Interface mutations in a minibinder designed against Rpo6

The target was Rpo6, a subunit of the DNA-directed RNA polymerase of the archaeal class Thermoprotei. The site comprised an exposed strand edge, the loops beside it and neighbouring helical surfaces, including a hydrophobic patch near the N terminus.

Target sequence: MKESEVISFIKKLPVRVGPPRLTRYEKARIVAARALQLSLGALPLIDISNLPKDPTEIAKEELRRGVLPITLVRIKPSGEKELVPVNKLLELEKKLFGRIEI

Starting minibinder, 85 residues: GYIEVGYGEVNPRMRKLVERMQKRLEELAPDDEELRDRLMQLFWIELQDFIDRIAEEYGSPGEAELEAFAREMERILEEFKEELR

Predicted structure:
Amino acid sequence: MKESEVISFIKKLPVRVGPPRLTRYEKARIVAARALQLSLGALPLIDISNLPKDPTEIAKEELRRGVLPITLVRIKPSGEKELVPVNKLLELEKKLFGRIEI
Amino acid sequence: GYIEVGYGEVNPRMRKLVERMQKRLEELAPDDEELRDRLMQLFWIELQDFIDRIAEEYGSPGEAELEAFAREMERILEEFKEELR
């Protein structure tokens, strides 16, 4: 992405705290939390007929497909919090880097 | 559902670099939090590009590569400060 495109993109960003994508750590925490929900009987939000029945693999696919209704609370060193829907960060990652890595 | 993530939970090995950039931004734009946030976003984008290049060539950055990146990043933040205002 060219410098002028990056500057314009930054001025329009709806996210102020943390990077404009889910970090590897954030992805791991989301997957772990969702996998626990699934292992406790929560219904999958996707068709799993062609997936391994492993809760972790199902959670990864749910994250990849952008169906998880999860919001991150990102906290600045000052203590200020920003609420960012997980799916917004997935959209930003695809737009900026061309793909989503799960 | 909600998941809380503090800045200290971003890549721990990059934590010193992140703290360095935050301190530099307080110096560059002491009275403009929105500008500091925008400059921090430029840092995040450039950091990802840097890591991707180094991963392809070396696997991970060493201390010398991180220092060179930090110096270049500080120059870039100062250069583009007005464009992000």

All structures and outcomes described here were computed, and none reflects a measured affinity. In the starting model, the binder's first strand paired with the target backbone at T71, V73 and I75. Its second helix lay across target I10 and the loop from L13 to R21, while its third helix met target E3, I7 and I10. Each trial was compared with the parent, the best design up to that point.

In trial 1, Y7E+Q22H was predicted to strengthen binding, and the variant became the parent. Y7, on the binder strand, had rested against target V17, K76 and P77. The glutamate kept the contact with target V17 and the backbone pairing with I75, and added a hydrogen bond to the G18 backbone. In the binder's first helix, H22 settled against target P77, which glutamine had only grazed. Binder E9 lost its salt bridge to target R29, and neither mutation could be credited separately for the net gain.

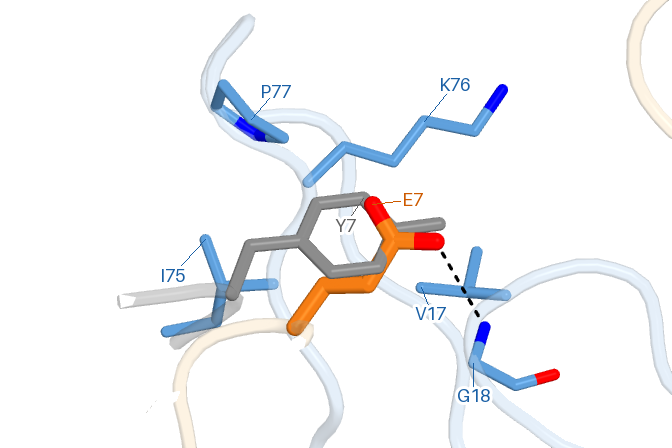
Y7E beside target V17, G18, I75, K76 and P77, with the old side chain in gray, the new one in orange and target residues in blue. In every panel, a dashed line is a polar contact in that particular model; the discussion ignores those that don't recur across predictions.

Trial 2, Q41A+W44F, was predicted to be severely damaging. In the parent's second helix, Q41 had hydrogen-bonded to the backbone of target V15 and G18, and W44 had covered target G18 and P19. The variant could not be placed reliably on the target. Losing both the amide and the larger ring probably loosened the hold on this loop, though their shares were not separated.

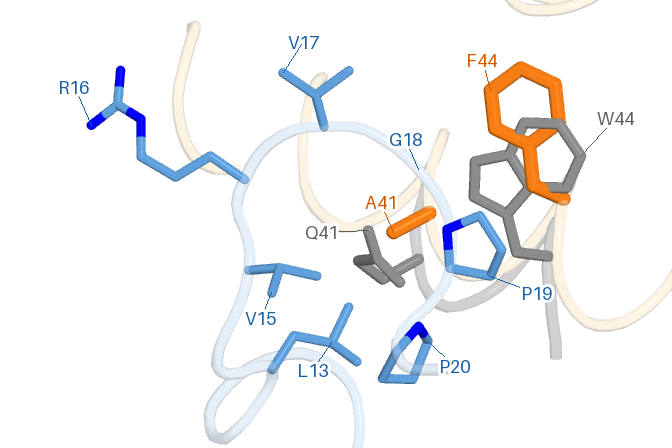
Q41A+W44F with target L13 and the loop from V15 to P20.

E4Q, in trial 3, was predicted to be tolerated, without displacing the parent. This strand residue kept its backbone hydrogen bond to target R29 and its contact with V73, but no longer lay against I75. Binder E7 also lost hold of target G18. The negative charge at position 4 appeared dispensable.

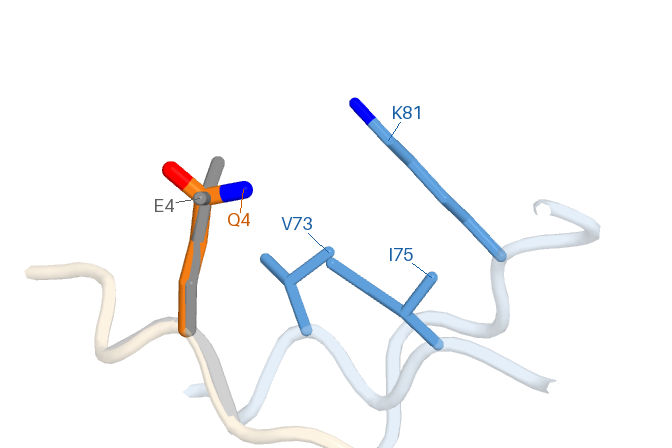
E4Q with target V73, I75 and K81.

Trial 4 introduced I3Y, which left predicted binding about the same and was not retained. The isoleucine had sat between a helix and a strand of the target, against R29, I30, I70 and L72. Tyrosine exchanged target R29 for A33 and preserved the backbone pairing, suggesting that this largely hydrophobic site had room for a ring but did not reward it.

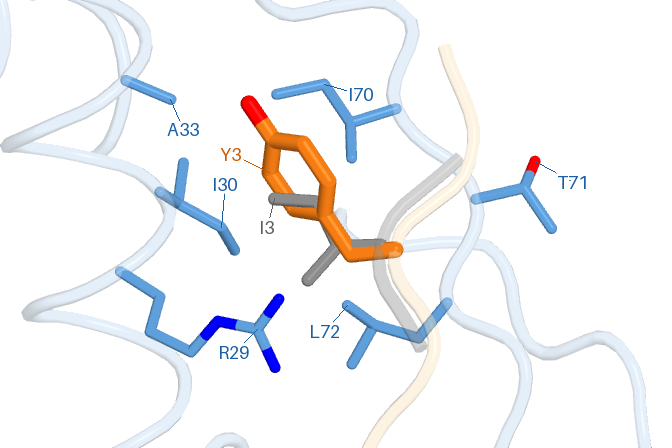
I3Y among target R29, I30, A33, I70 and L72.

In trial 5, I3R was predicted to weaken binding greatly. Arginine made only glancing contact with target R29 and V73, and both the hydrophobic packing and the backbone bonds to target T71 and V73 disappeared. Given the result with tyrosine, the cost of burying a charge was a likelier cause than size alone.

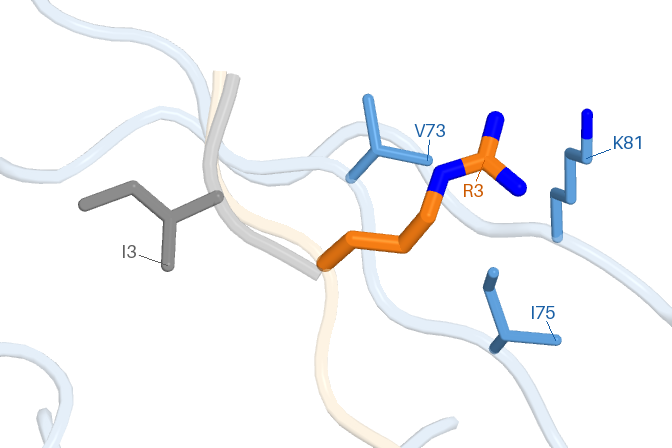
I3R with target V73, I75 and K81, the old binder laid onto the new pose.

The E33Y mutation of trial 6 was predicted to be highly damaging. In the parent, E33 of the second helix had merely sat near the like charge of target E80, yet the variant had no dependable bound arrangement. The contacts did not explain so large a loss.

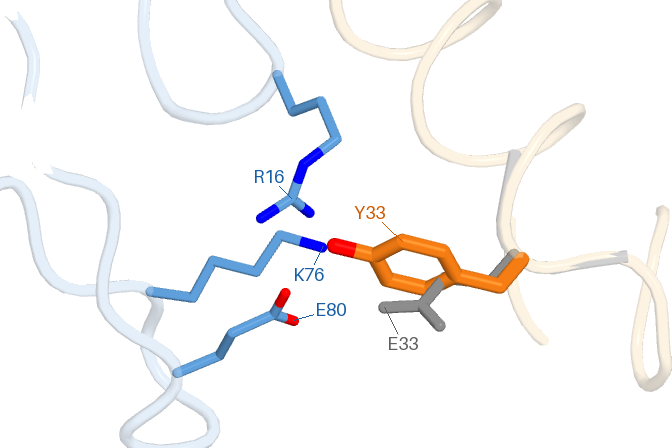
E33Y near target R16, K76 and E80, the variant laid onto the parent's pose.

Trial 7, W44Q, was predicted to weaken binding sharply. The tryptophan had lain over target G18 and P19, and with glutamine the binder's placement became uncertain. Glycine and proline offer a shallow surface well suited to a broad aromatic ring, which a flexible amide probably could not replace. This suggested that losing tryptophan had also contributed in trial 2.

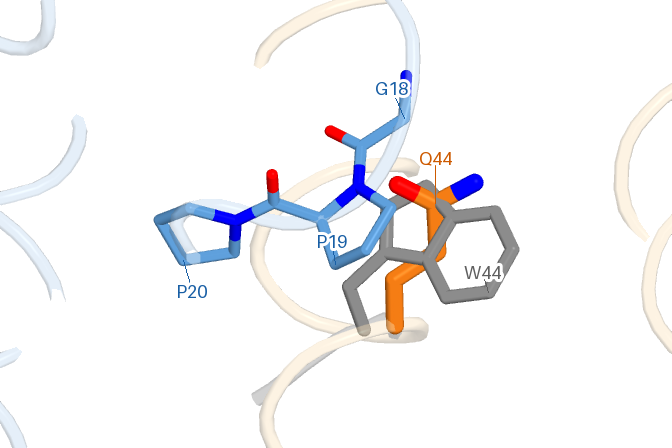
W44Q near target G18, P19 and P20, the variant laid onto the parent's pose.

In trial 8, F80R was predicted to be strongly advantageous and was carried forward. The phenylalanine, in the binder's third helix, had leaned on the acidic target residue E3. Arginine formed a salt bridge with it, and this better chemical match probably drove the gain. Elsewhere, binder E9 regained its salt bridge to target R29 and binder E7 reached target K76 and P77, while some packing by binder Y2, V5 and Q41 was lost.

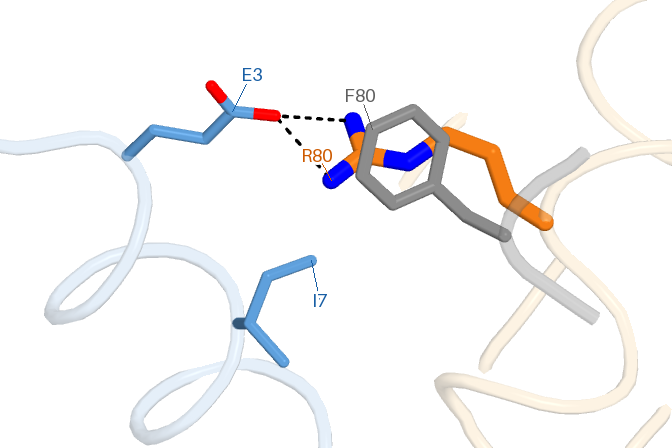
F80R with target E3 and I7.

V10G was predicted to strengthen binding in trial 9, giving a new parent. The valine, in the loop after the binder strand, had rested on target Y25, which glycine hardly reached. Binder E7 also withdrew from target K76 and P77, and binder D37 approached the like charge of target E80. These changes did not account for the gain; glycine may instead have allowed a less strained loop conformation.

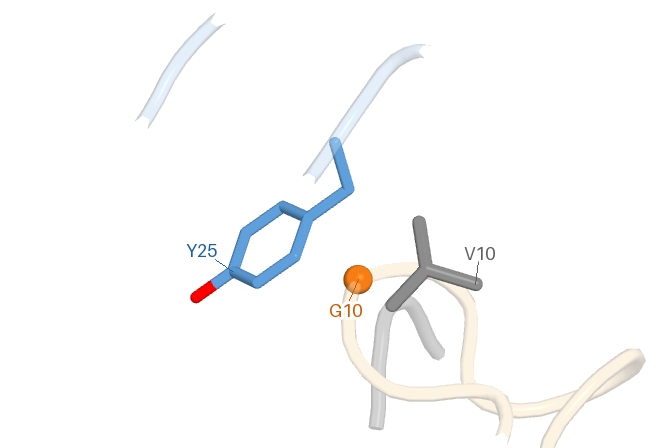
V10G beside target Y25.

Trial 10 changed the same position with G10L and was predicted to be very damaging. Leucine found no lasting contact with the target, and the preceding segment rearranged. Binder G6 and G8 made new backbone bonds to target I75 and T23, respectively, while binder E7 lost its contact with target V17 and its bond to G18. Like the valine comparison, this suggested that backbone freedom mattered more here than hydrophobic bulk.

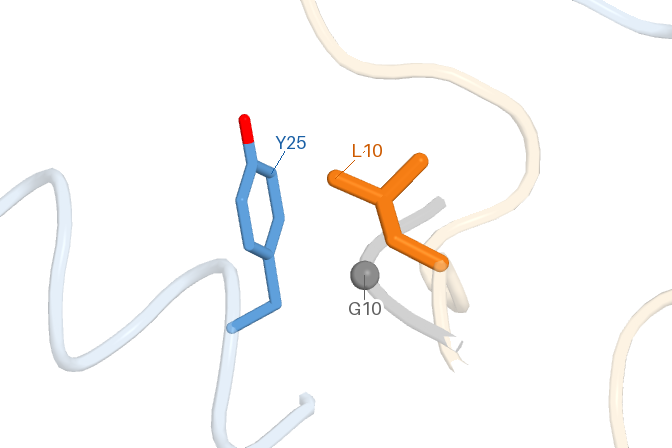
G10L beside target Y25.

In trial 11, G1Y+E9M was predicted to weaken binding substantially. The tyrosine reached target A33 and I70 but gave up glycine's backbone bond to target P69. In the binder loop, methionine only brushed target T23 and Y25, whereas glutamate had made a hydrogen bond to target Y25 and a salt bridge to R29. The lost polar interactions plausibly outweighed the added packing, although neither mutation was tested alone.

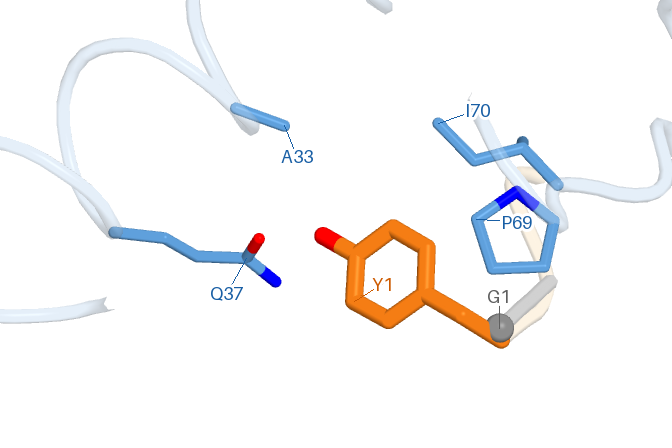
G1Y with target A33, Q37, P69 and I70.

Trial 12 combined G1Y+E7Q, which was predicted to be severely damaging. Y1 again traded the bond to target P69 for packing. Q7 still touched target V17 but lost the hydrogen bonds to the G18 and I75 backbones, and binder E9 lost its polar links to target Y25 and R29. Both ends of the binder strand seemed less well secured, so the loss could not be assigned to one mutation.

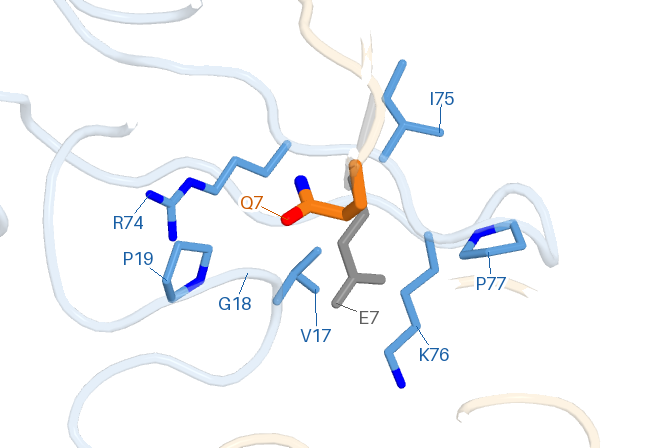
E7Q with target V17 to P19 and R74 to P77.

E33Q was predicted to be tolerated in trial 13, and the parent was unchanged. Glutamine replaced the like-charge approach to target E80 with a hydrogen bond, for no clear benefit. Since the charge could be removed without harm, the result in trial 6 more likely reflected the bulk or shape of tyrosine.

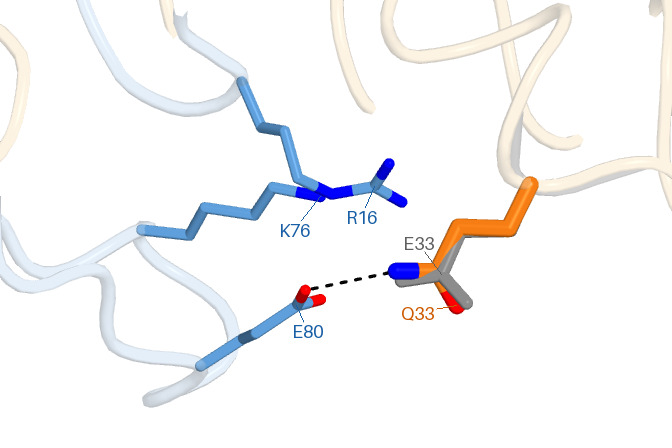
E33Q with target R16, K76 and E80.

In trial 14, G1L+Q41L was predicted to be roughly neutral and was not carried forward. L1 touched target I70 and lost the backbone bond to P69. L41 gave up the hydrogen bonds to target V15 and G18 but lay against I10, L13 and P20. Hydrophobic packing may have compensated for the missing amide in a way that alanine could not, though opposing effects of the two mutations were also possible.

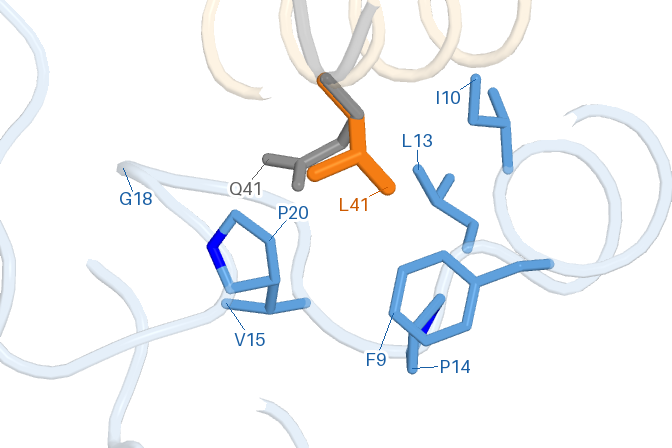
Q41L among target I10, L13, V15, G18 and P20.

Trial 15, V5I+G10L, was predicted to weaken binding greatly. I5 kept the strand pairing with target V73 and I75 and the contact with E26, while exchanging target Y25 for R29. This time L10 did rest on target Y25. Because G10L alone had been very damaging, it was the likelier cause, and the effect of V5I remained unresolved.

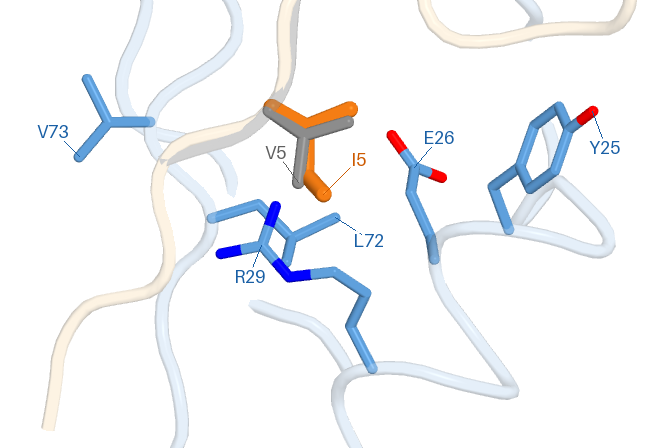
V5I with target Y25, E26, R29, L72 and V73.

For trial 16, E7L was predicted to be highly damaging. Leucine still lay against target V17 and G18, but its side chain could not hydrogen-bond to the G18 backbone, and the pairing with target I75 was also lost. Binder R15 and V18 separated from target P77. New salt bridges from binder E4 and E33 to target K81 and K76, respectively, did not make up the difference. Packing alone thus appeared insufficient at position 7.

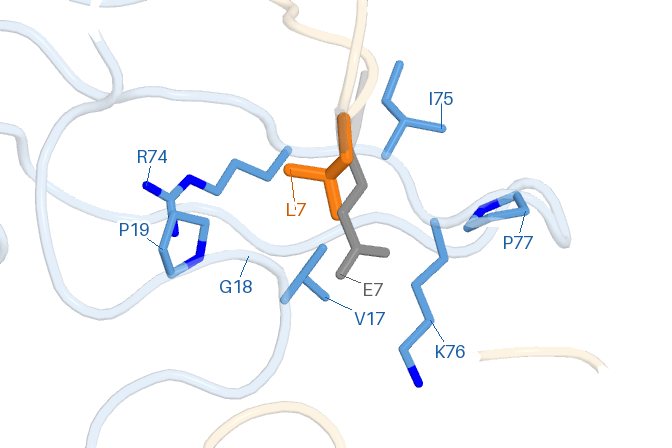
E7L with target V17 to P19 and R74 to P77.

In trial 17, E7F+D37E was predicted to weaken binding severely. F7 lay against target P77, without glutamate's contacts to target V17, G18 and I75. In the second helix, E37 preserved aspartate's packing and its salt bridges to target R16 and K76. Those retained contacts, together with the E7L result, pointed to position 7 as the probable cause, although D37E was not tested alone.

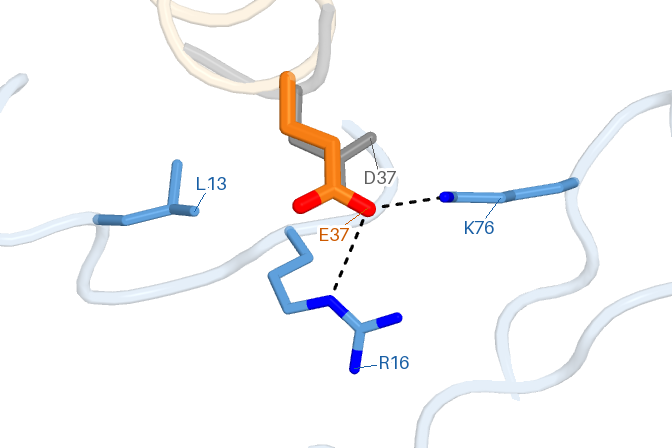
D37E with target L13, R16 and K76.

The best design overall came from trial 9. It carried Y7E+V10G+Q22H+F80R and was predicted to bind far more strongly than the starting design, with a confidently modelled interface.

Final sequence: GYIEVGEGEGNPRMRKLVERMHKRLEELAPDDEELRDRLMQLFWIELQDFIDRIAEEYGSPGEAELEAFAREMERILEERKEELR

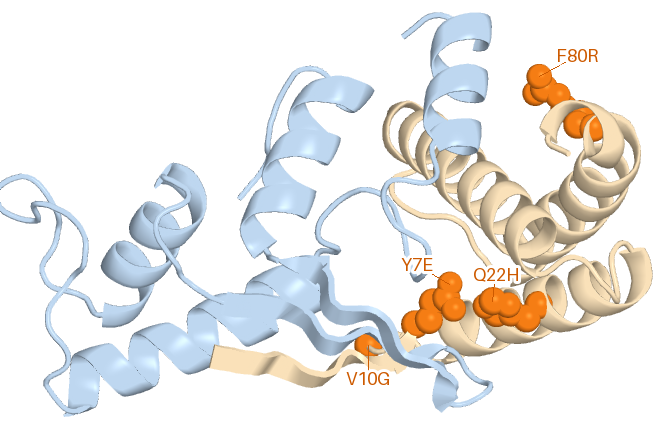
The final complex, with the target in pale blue, the binder in pale orange and the side chains that differ from the start as orange spheres.

Taken together, the predictions favored a binder strand paired with target T71, V73 and I75, with isoleucine or tyrosine at binder position 3 against target I30, I70 and L72. They favored glutamate at position 7, bonded to the backbone of target G18, and glycine at position 10 in the following loop. Binder E9, facing target Y25 and R29, and binder H22, against target P77, belonged to the preferred arrangement, but their contributions were never isolated.

On the binder helices, the predictions favored tryptophan at position 44 over target G18 and P19, and arginine at position 80 opposite target E3. Position 41 accepted a hydrogen-bonding glutamine or, alongside G1L, a leucine. An acidic residue at position 37 bridged target R16 and K76, and binder L42, I45 and L84 covered the patch around target I10, although the need for those chemistries was not tested. The changes to avoid, by these predictions, were arginine at binder position 3, a hydrophobic replacement at 7, a bulky side chain at 10, tyrosine at 33 and loss of the tryptophan at 44.